Recognition of a Bacillus cereus group protein by a nanobody

The target, Group-specific protein from the Bacillus cereus group: MYQLEYRLRDETPIYHFKQMEIGQIFAHRTTNHHILDGKTYTSISVAVEDDLFVIYVDPSYTSLPNEIYTYKTPHVELHLESPFSSILIDTIDCVNFTNLQMYMGTDYFNWKEKTYTVKDSVVDVGRGVYMLIIDETM

The starting nanobody: EVQLVESGGGLVQPGGSLRLSCTASGMLFGVIRMGWYRQAPGNQRELAATILASGTTDYADSVKGRFTISRDKNTVYLQMNSLKPEDTAVYYCHLVRRIGRSGSVDYWGQGTQVTVSS

The two are predicted to dock like this:
């Protein structure tokens, strides 16, 4: 188990996880936007300080999907980009966080015989879920 | 695709007030800044007011003390008080979001006319 800390540019810590699997840490470090305690942030950079993993973020605004489901196991939500909102089209029930982090770091992926382009990514800590904002690749 | 829809422009007498609104449609991720620029005929587009996601605001010297920018979710407002003929311009809504790990993109509204004349 490892530790992960979110910080603002001025080094102010805003969120701290005392026990994370390394796969989950990497999933967070490759995700573009973060929802922490009802507030939204966007990634700037990542660091390692001795045995502490760090993600530097700026405050941001991110429109949240209407989804409220809370997951207890590693899940990825697939949200199709639309002009007015995201549309949740499927979920991926991952074996573990090592499997999950592979999705969070990719630009393209095949799922159920279709190829998708990853446009953006969000982690929602309150729901325990990792979201991909995707578009269909022809 | 983010679209910006402005409203609230119009004709007003000197000393009057107007409130501009701009609503961002579509999925919004990583918006770091929203604001208003203005362009009078024959001039370059210039910043009027901006608000960061943190809530920090900044204003052009020419409008400071008279204009107030605020944001509620996807909507940014510009309260314009003590209007002068010099404030006559097309006002453009502006939004900046981060894309991917290191990029950003600017979005602009189509503009709303503000005319201050007696």
């Amino acid at each position: 188990m490892y530790q992960l800390e979110y910080r603002l540019r001025d080094e102010t810590p805003i969120y701290h996880f005392k026990q994370m699997e390394i796969g989950q840490i990497f999933a967070h470090r490759t995700t573009n936007h973060h929802i922490l305690d009802g507030k939204t942030y966007t990634s700037i950079s990542v660091a390692v300080e001795d045995d502490l993993f760090v993600i530097y973020v700026d405050p941001s605004y991110t429109s949240l999907p209407n989804e409220i489901y809370t997951y207890k196991t590693p899940h990825v939500e697939l949200h199709l980009e639309s002009p007015f909102s995201s549309i949740l089209i499927d979920t991926i029930d991952c074996v573990n966080f090592t499997n999950l982090q592979m999705y969070m770091g990719t630009d393209y992926f095949n799922w159920k015989e279709k190829t998708y382009t990853v446009k953006d990514s969000v982690v929602d800590v309150g729901r325990g879920v990792y979201m991909l904002i995707i578009d269909e690749t022809m | 695709e983010v679209q910006l829809v402005e409203s609230g422009g119009g004709l007003v007498q000197p000393g009057g007030s107007l409130r501009l609104s701009c609503t961002a449609s579509g999925m919004l991720f990583g918006v770091i800044r929203m604001g208003w620029y203005r362009q009078a005929p024959g001039n370059q587009r210039e910043l009027a007011a901006t608000i960061l996601a943190s809530g920090t605001t900044d204003y052009a010297d020419s409008v400071k003390g008279r204009f107030t920018i605020s944001r509620d979710k996807n909507t940014v407002y510009l309260q314009m008080n003590s209007l002068k003929p010099e404030d006559t311009a097309v006002y453009y809504c502006h939004l900046v979001r981060r894309i991917g790990r290191s990029g950003s993109v600017d979005y602009w509204g189509q503009g709303t006319q503000v005319t201050v004349s007696s």

The site includes a target loop from Ser60 to Leu64 and neighboring strands bearing His33, Thr42, Asp120 and Ile133. The nanobody's CDR1 lies along the loop, while its CDR3 reaches Thr42 and Asp120. Nanobody residues are numbered sequentially, not by an antibody scheme. All structures and outcomes here are computed, and none comes from an assay.

G26S replaces a CDR1 glycine whose backbone hydrogen-bonds to that of target Pro83. Predicted binding is worse than for the starting design, and no reliable pose emerges. Glycine may permit a backbone shape that serine resists.

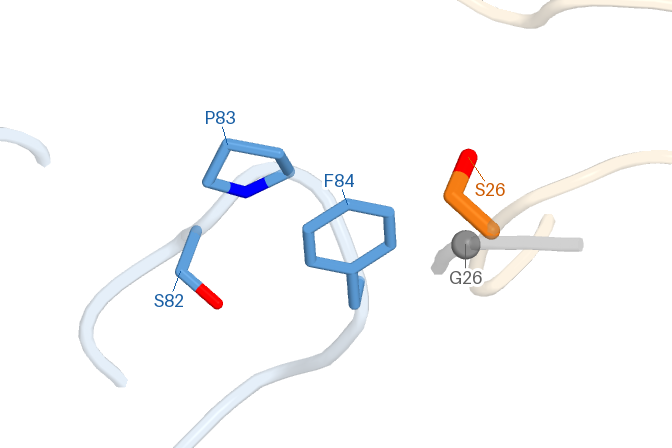
G26S near target Ser82, Pro83 and Phe84, with the old side chain gray, the new one orange and target residues blue. Only one of the repeated predictions is pictured each time, with dashes for its possible hydrogen bonds; some don't hold up in repeat predictions, and the text doesn't count them.

L28R changes a CDR1 leucine that rests against target Tyr61 and hydrogen-bonds through its backbone to Ser63. Predicted affinity is reduced. The variant has no dependable placement, perhaps because a long, charged side chain is a poor substitute for leucine against the aromatic ring.

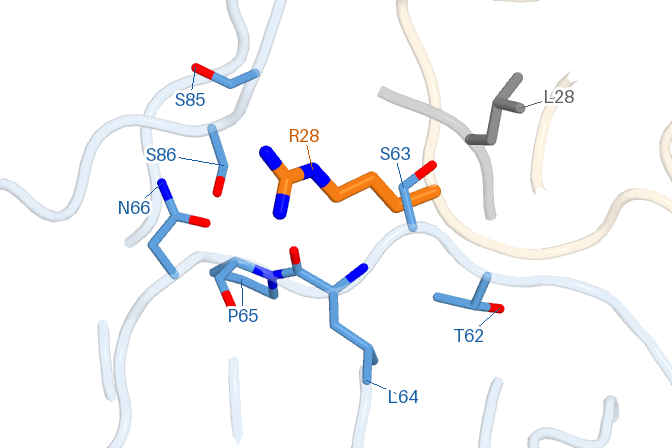
L28R laid onto the earlier pose, with target Thr62 to Asn66, Ser85 and Ser86.

G55D+S104T alters CDR2 and CDR3 residues that make no steady contact with the target. This variant is expected to bind less tightly than the starting design. Its pose is uncertain, and the contacts offer no explanation.

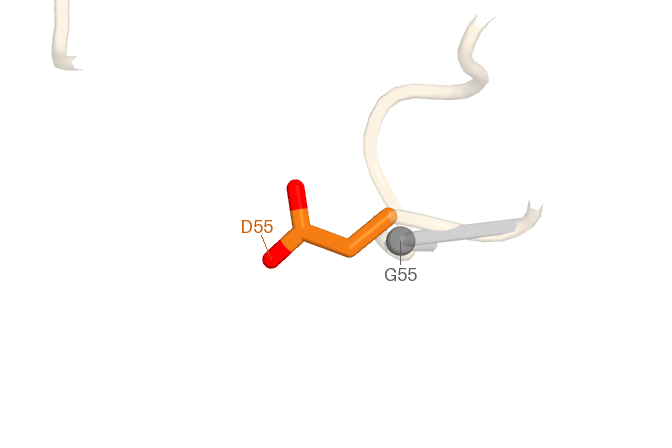
G55D, with no target residue close enough to draw.

F29M+G30S changes two CDR1 residues: Phe29 lies against target His33, Thr62, Val122 and Ile133, and the Gly30 backbone hydrogen-bonds to Tyr61 and Thr62. The result is a predicted loss of affinity, with no settled pose. Flexible methionine may fit the hydrophobic patch poorly, or serine may crowd the backbone pairing.

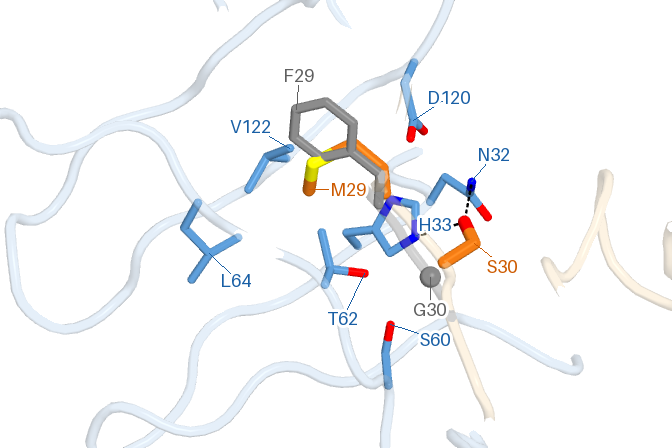
F29M+G30S with target Asn32, His33, Ser60, Thr62, Leu64, Asp120 and Val122.

L28T returns to the leucine beside target Tyr61 and Ser63. The calculations indicate that it disfavors complex formation, and they yield no clear pose. Threonine is smaller and more polar, so together with L28R this suggests a preference for a nonpolar side chain here.

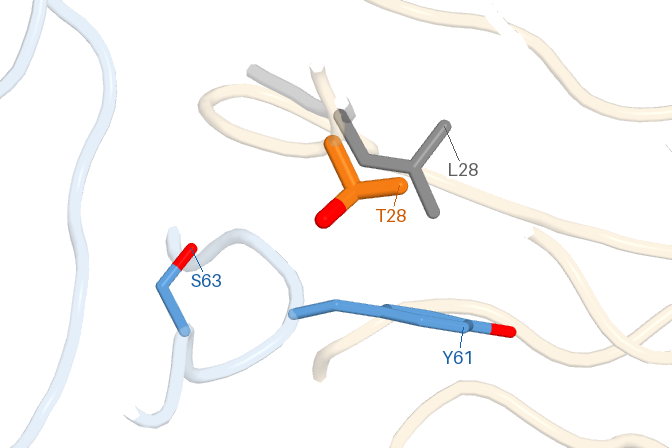
L28T beside target Tyr61 and Ser63.

G30N+R97S replaces the glycine bonded to target Tyr61 and Thr62, and the CDR3 arginine that forms a salt bridge with target Asp120. Modelled binding is worse, and the nanobody cannot be placed reliably. Serine cannot supply the charge pair and asparagine may crowd the loop; either could be responsible.

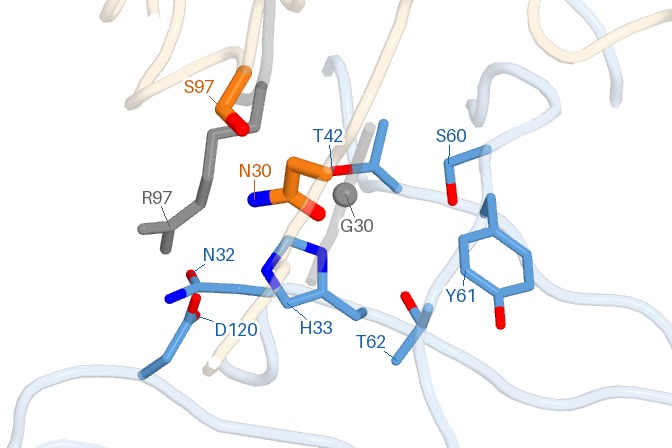
G30N+R97S laid onto the earlier pose, with target residues including Tyr61, Thr62 and Asp120.

F29I+I99R exchanges the phenylalanine on the target's His33 and Ile133 patch, along with a CDR3 isoleucine that has no steady contact. Predicted affinity is greatly improved, and this becomes the best design so far. Ile29 keeps target His33, Thr62 and Ile133 and trades Val122 for Leu64, while Arg99 finds no steady partner. A compact, branched side chain may fit the patch better than a ring, but the two effects cannot be separated.

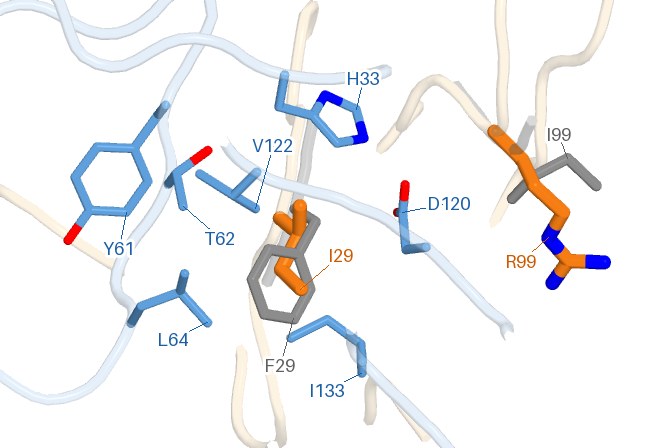
F29I+I99R with target His33, Tyr61, Thr62, Leu64, Asp120, Val122 and Ile133.

G30Y+R98W, made on this new design, changes the glycine paired with the target loop and a CDR3 arginine. Arg98 touches target Thr42 and hydrogen-bonds to the Ser43 backbone, despite the like charge of target Arg9 nearby. The variant is expected to bind far less tightly and has no reliable pose. Any relief of repulsion is probably outweighed by forcing large rings into close-fitting positions.

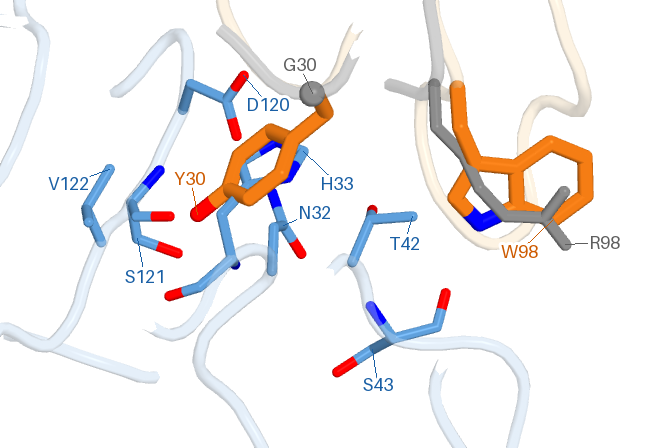
G30Y+R98W laid onto the earlier pose, with target residues including His33, Thr42 and Ser43.

I29F+V31T puts phenylalanine back in place of the isoleucine on the target's hydrophobic patch, and replaces a CDR1 valine whose backbone pairs with target Tyr61. The predicted loss of affinity is large, and the pose becomes uncertain. This fits a preference for Ile29, although a polar threonine near the tyrosine could also be costly.

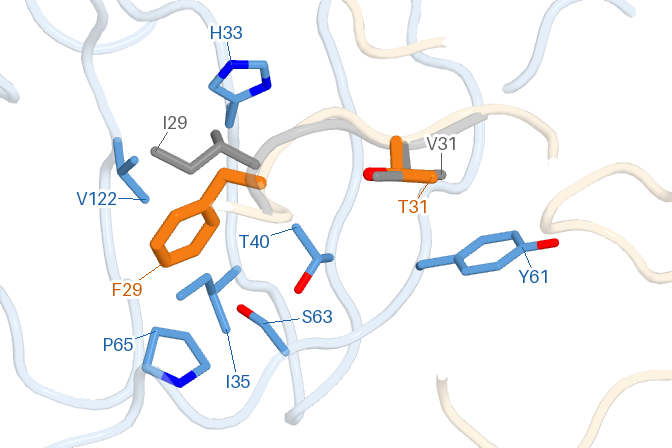
I29F+V31T with target residues including His33, Tyr61, Ser63 and Val122.

I32P+R97F replaces a CDR1 isoleucine that only grazes target Thr42, Pro59 and Ser60, and the arginine paired with target Asp120. By calculation, the pair strongly disfavors complex formation, leaving no trustworthy pose. Phenylalanine cannot form the salt bridge, and proline may distort the end of CDR1.

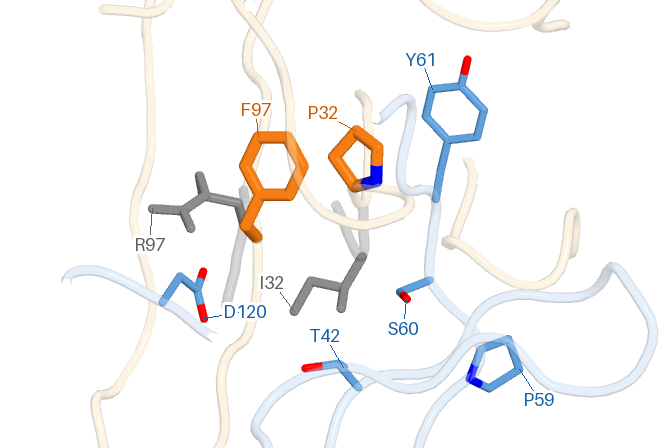
I32P+R97F laid onto the earlier pose, with target Thr42, Pro59, Ser60, Tyr61 and Asp120.

V105K changes a CDR3 valine with no steady target contact. Predicted binding is better, and the variant becomes the best design so far. Lys105 has no steady contact either, but its neighbors gain some: Arg99 hydrogen-bonds to the backbone of target Lys119, the Gly100 backbone bonds to target Thr42, and Arg101 meets target Val46. In CDR1, Met27 loses a contact with target Ile133. The lysine probably acts indirectly, by shifting how CDR3 lies.

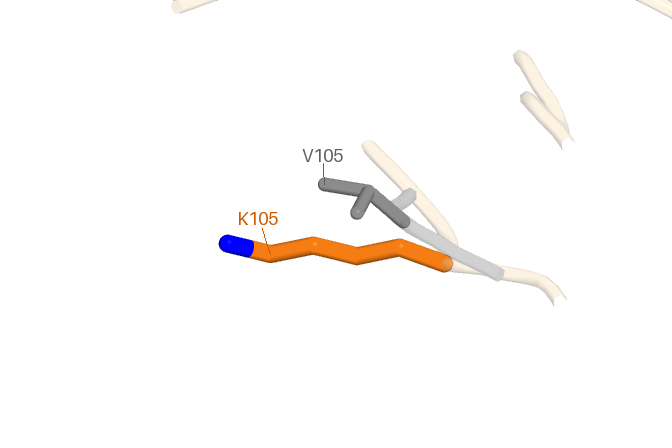
V105K, with no target residue close enough to draw.

L28I+V31I changes two CDR1 residues that, in the design carrying Lys105, pair with target Ser63 and Tyr61 through backbone alone. Predicted affinity is improved, making this the best design so far. Both hydrogen bonds persist, Ile28 now presses against target Tyr61 and Ser63, and Ile31 against Tyr61. The nanobody's Arg99 also gains a bond to the backbone of target Val118. Isoleucine favors an extended backbone and offers nonpolar surface to the ring, which may explain the pair's gain.

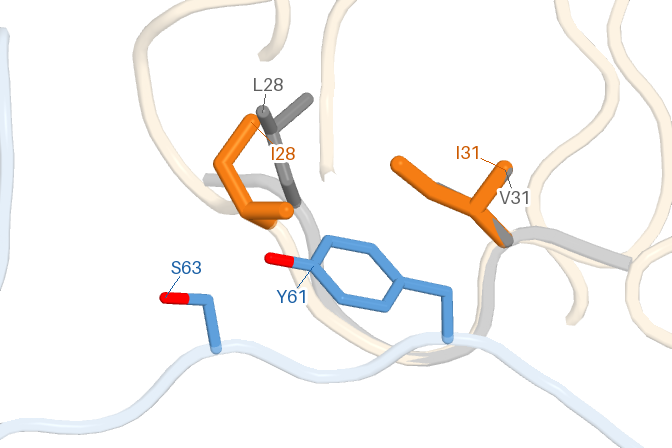
L28I+V31I beside target Tyr61 and Ser63.

I28L+R99I reverts the isoleucine lying on target Tyr61 and Ser63, and the arginine bonded to the backbone of target Val118 and Lys119. The variant is expected to bind less tightly than the best design so far. Leu28 keeps Tyr61 and the backbone bond but no longer packs against Ser63. Ile99 has no steady contact, and the nanobody's Gly100 loses its bond to target Thr42. Both loops may contribute to the decline.

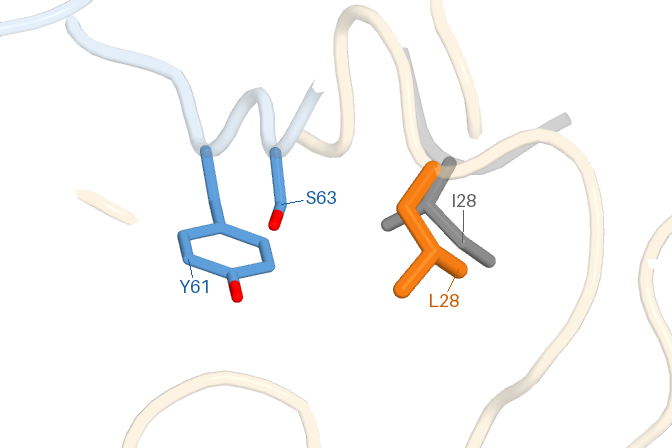
I28L beside target Tyr61 and Ser63.

G26A+R99W alters the glycine, now only brushing target Pro83 to Ser85, and the arginine bonded to target Val118 and Lys119. It brings a large predicted loss of affinity, with no dependable pose. Tryptophan cannot reproduce arginine's spread of hydrogen-bond donors, and alanine may restrict the backbone as serine seemed to.

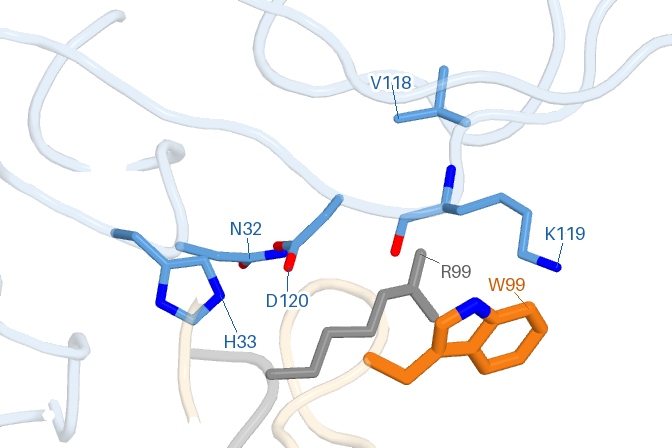
R99W with target Asn32, His33, Val118, Lys119 and Asp120.

I31V+R99I shortens the isoleucine against target Tyr61 and again removes the arginine bonded to Val118 and Lys119. The calculations indicate that this strongly disfavors complex formation. Val31 retains both kinds of contact with Tyr61, but Ile99 has no steady partner and the bond from Gly100 to target Thr42 disappears. New contacts, from Met27 to target Ile133 and from Arg101 to the backbone of target Arg29, do not compensate. The repeated loosening of CDR3 points to Arg99, though no variant changes it alone.

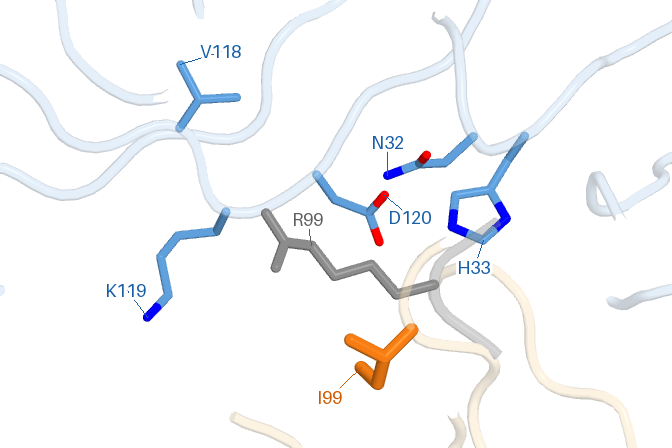
R99I with target Asn32, His33, Val118, Lys119 and Asp120.

R101F replaces a CDR3 arginine that lies along the target strand from Ser43 to Val46. Predicted binding is far worse, and no clear pose remains. A rigid ring probably cannot follow the strand as the long, flexible arginine does, and the lost charge may also matter.

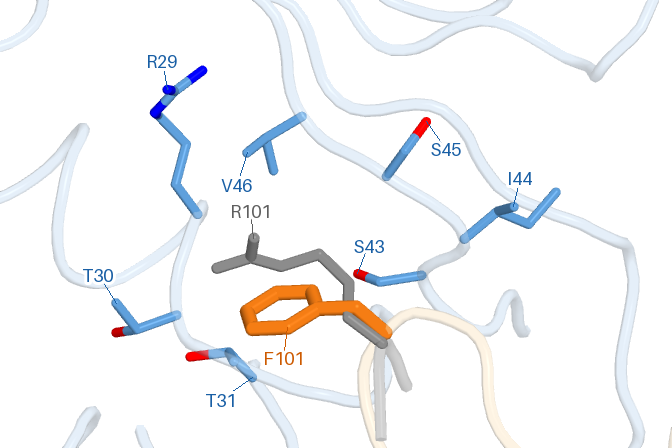
R101F laid onto the earlier pose, with target Arg29 to Thr31 and Ser43 to Val46.

The best design overall carries L28I+F29I+V31I+I99R+V105K. It has a confidently modelled interface and is predicted to bind far better than the starting nanobody.

Its sequence: EVQLVESGGGLVQPGGSLRLSCTASGMIIGIIRMGWYRQAPGNQRELAATILASGTTDYADSVKGRFTISRDKNTVYLQMNSLKPEDTAVYYCHLVRRRGRSGSKDYWGQGTQVTVSS

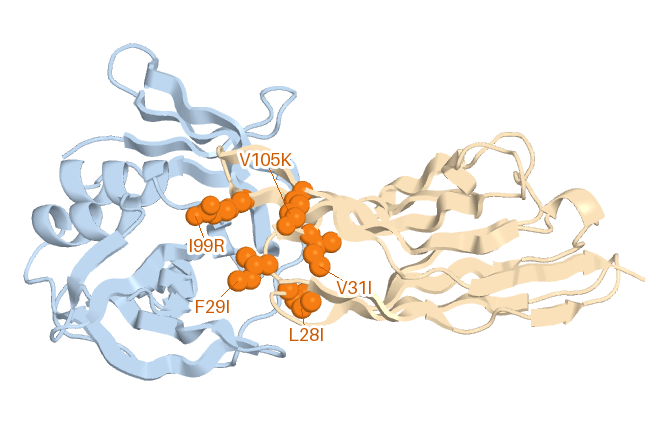
The final complex, with the target pale blue, the nanobody pale orange and the changed side chains as orange spheres.

The predictions favor a CDR1 that pairs its backbone with target Tyr61 to Ser63. It does best with isoleucines at nanobody positions 28 and 31 against Tyr61, another at 29 against target His33, Thr62, Leu64 and Ile133, and glycines at 26 and 30. In CDR3 they favor arginines: Arg97 for target Asp120, Arg98 for Thr42 and Ser43, Arg99 for the Val118 and Lys119 backbone, and Arg101 along Ser43 to Val46, with the nanobody's Lys105 apparently helping indirectly. They disfavor polar or charged side chains at 28, additions to either glycine, and aromatic rings in place of the arginines. The evidence is most direct at positions 26, 28, 101 and 105, which were each changed alone; the other preferences rest on paired replacements.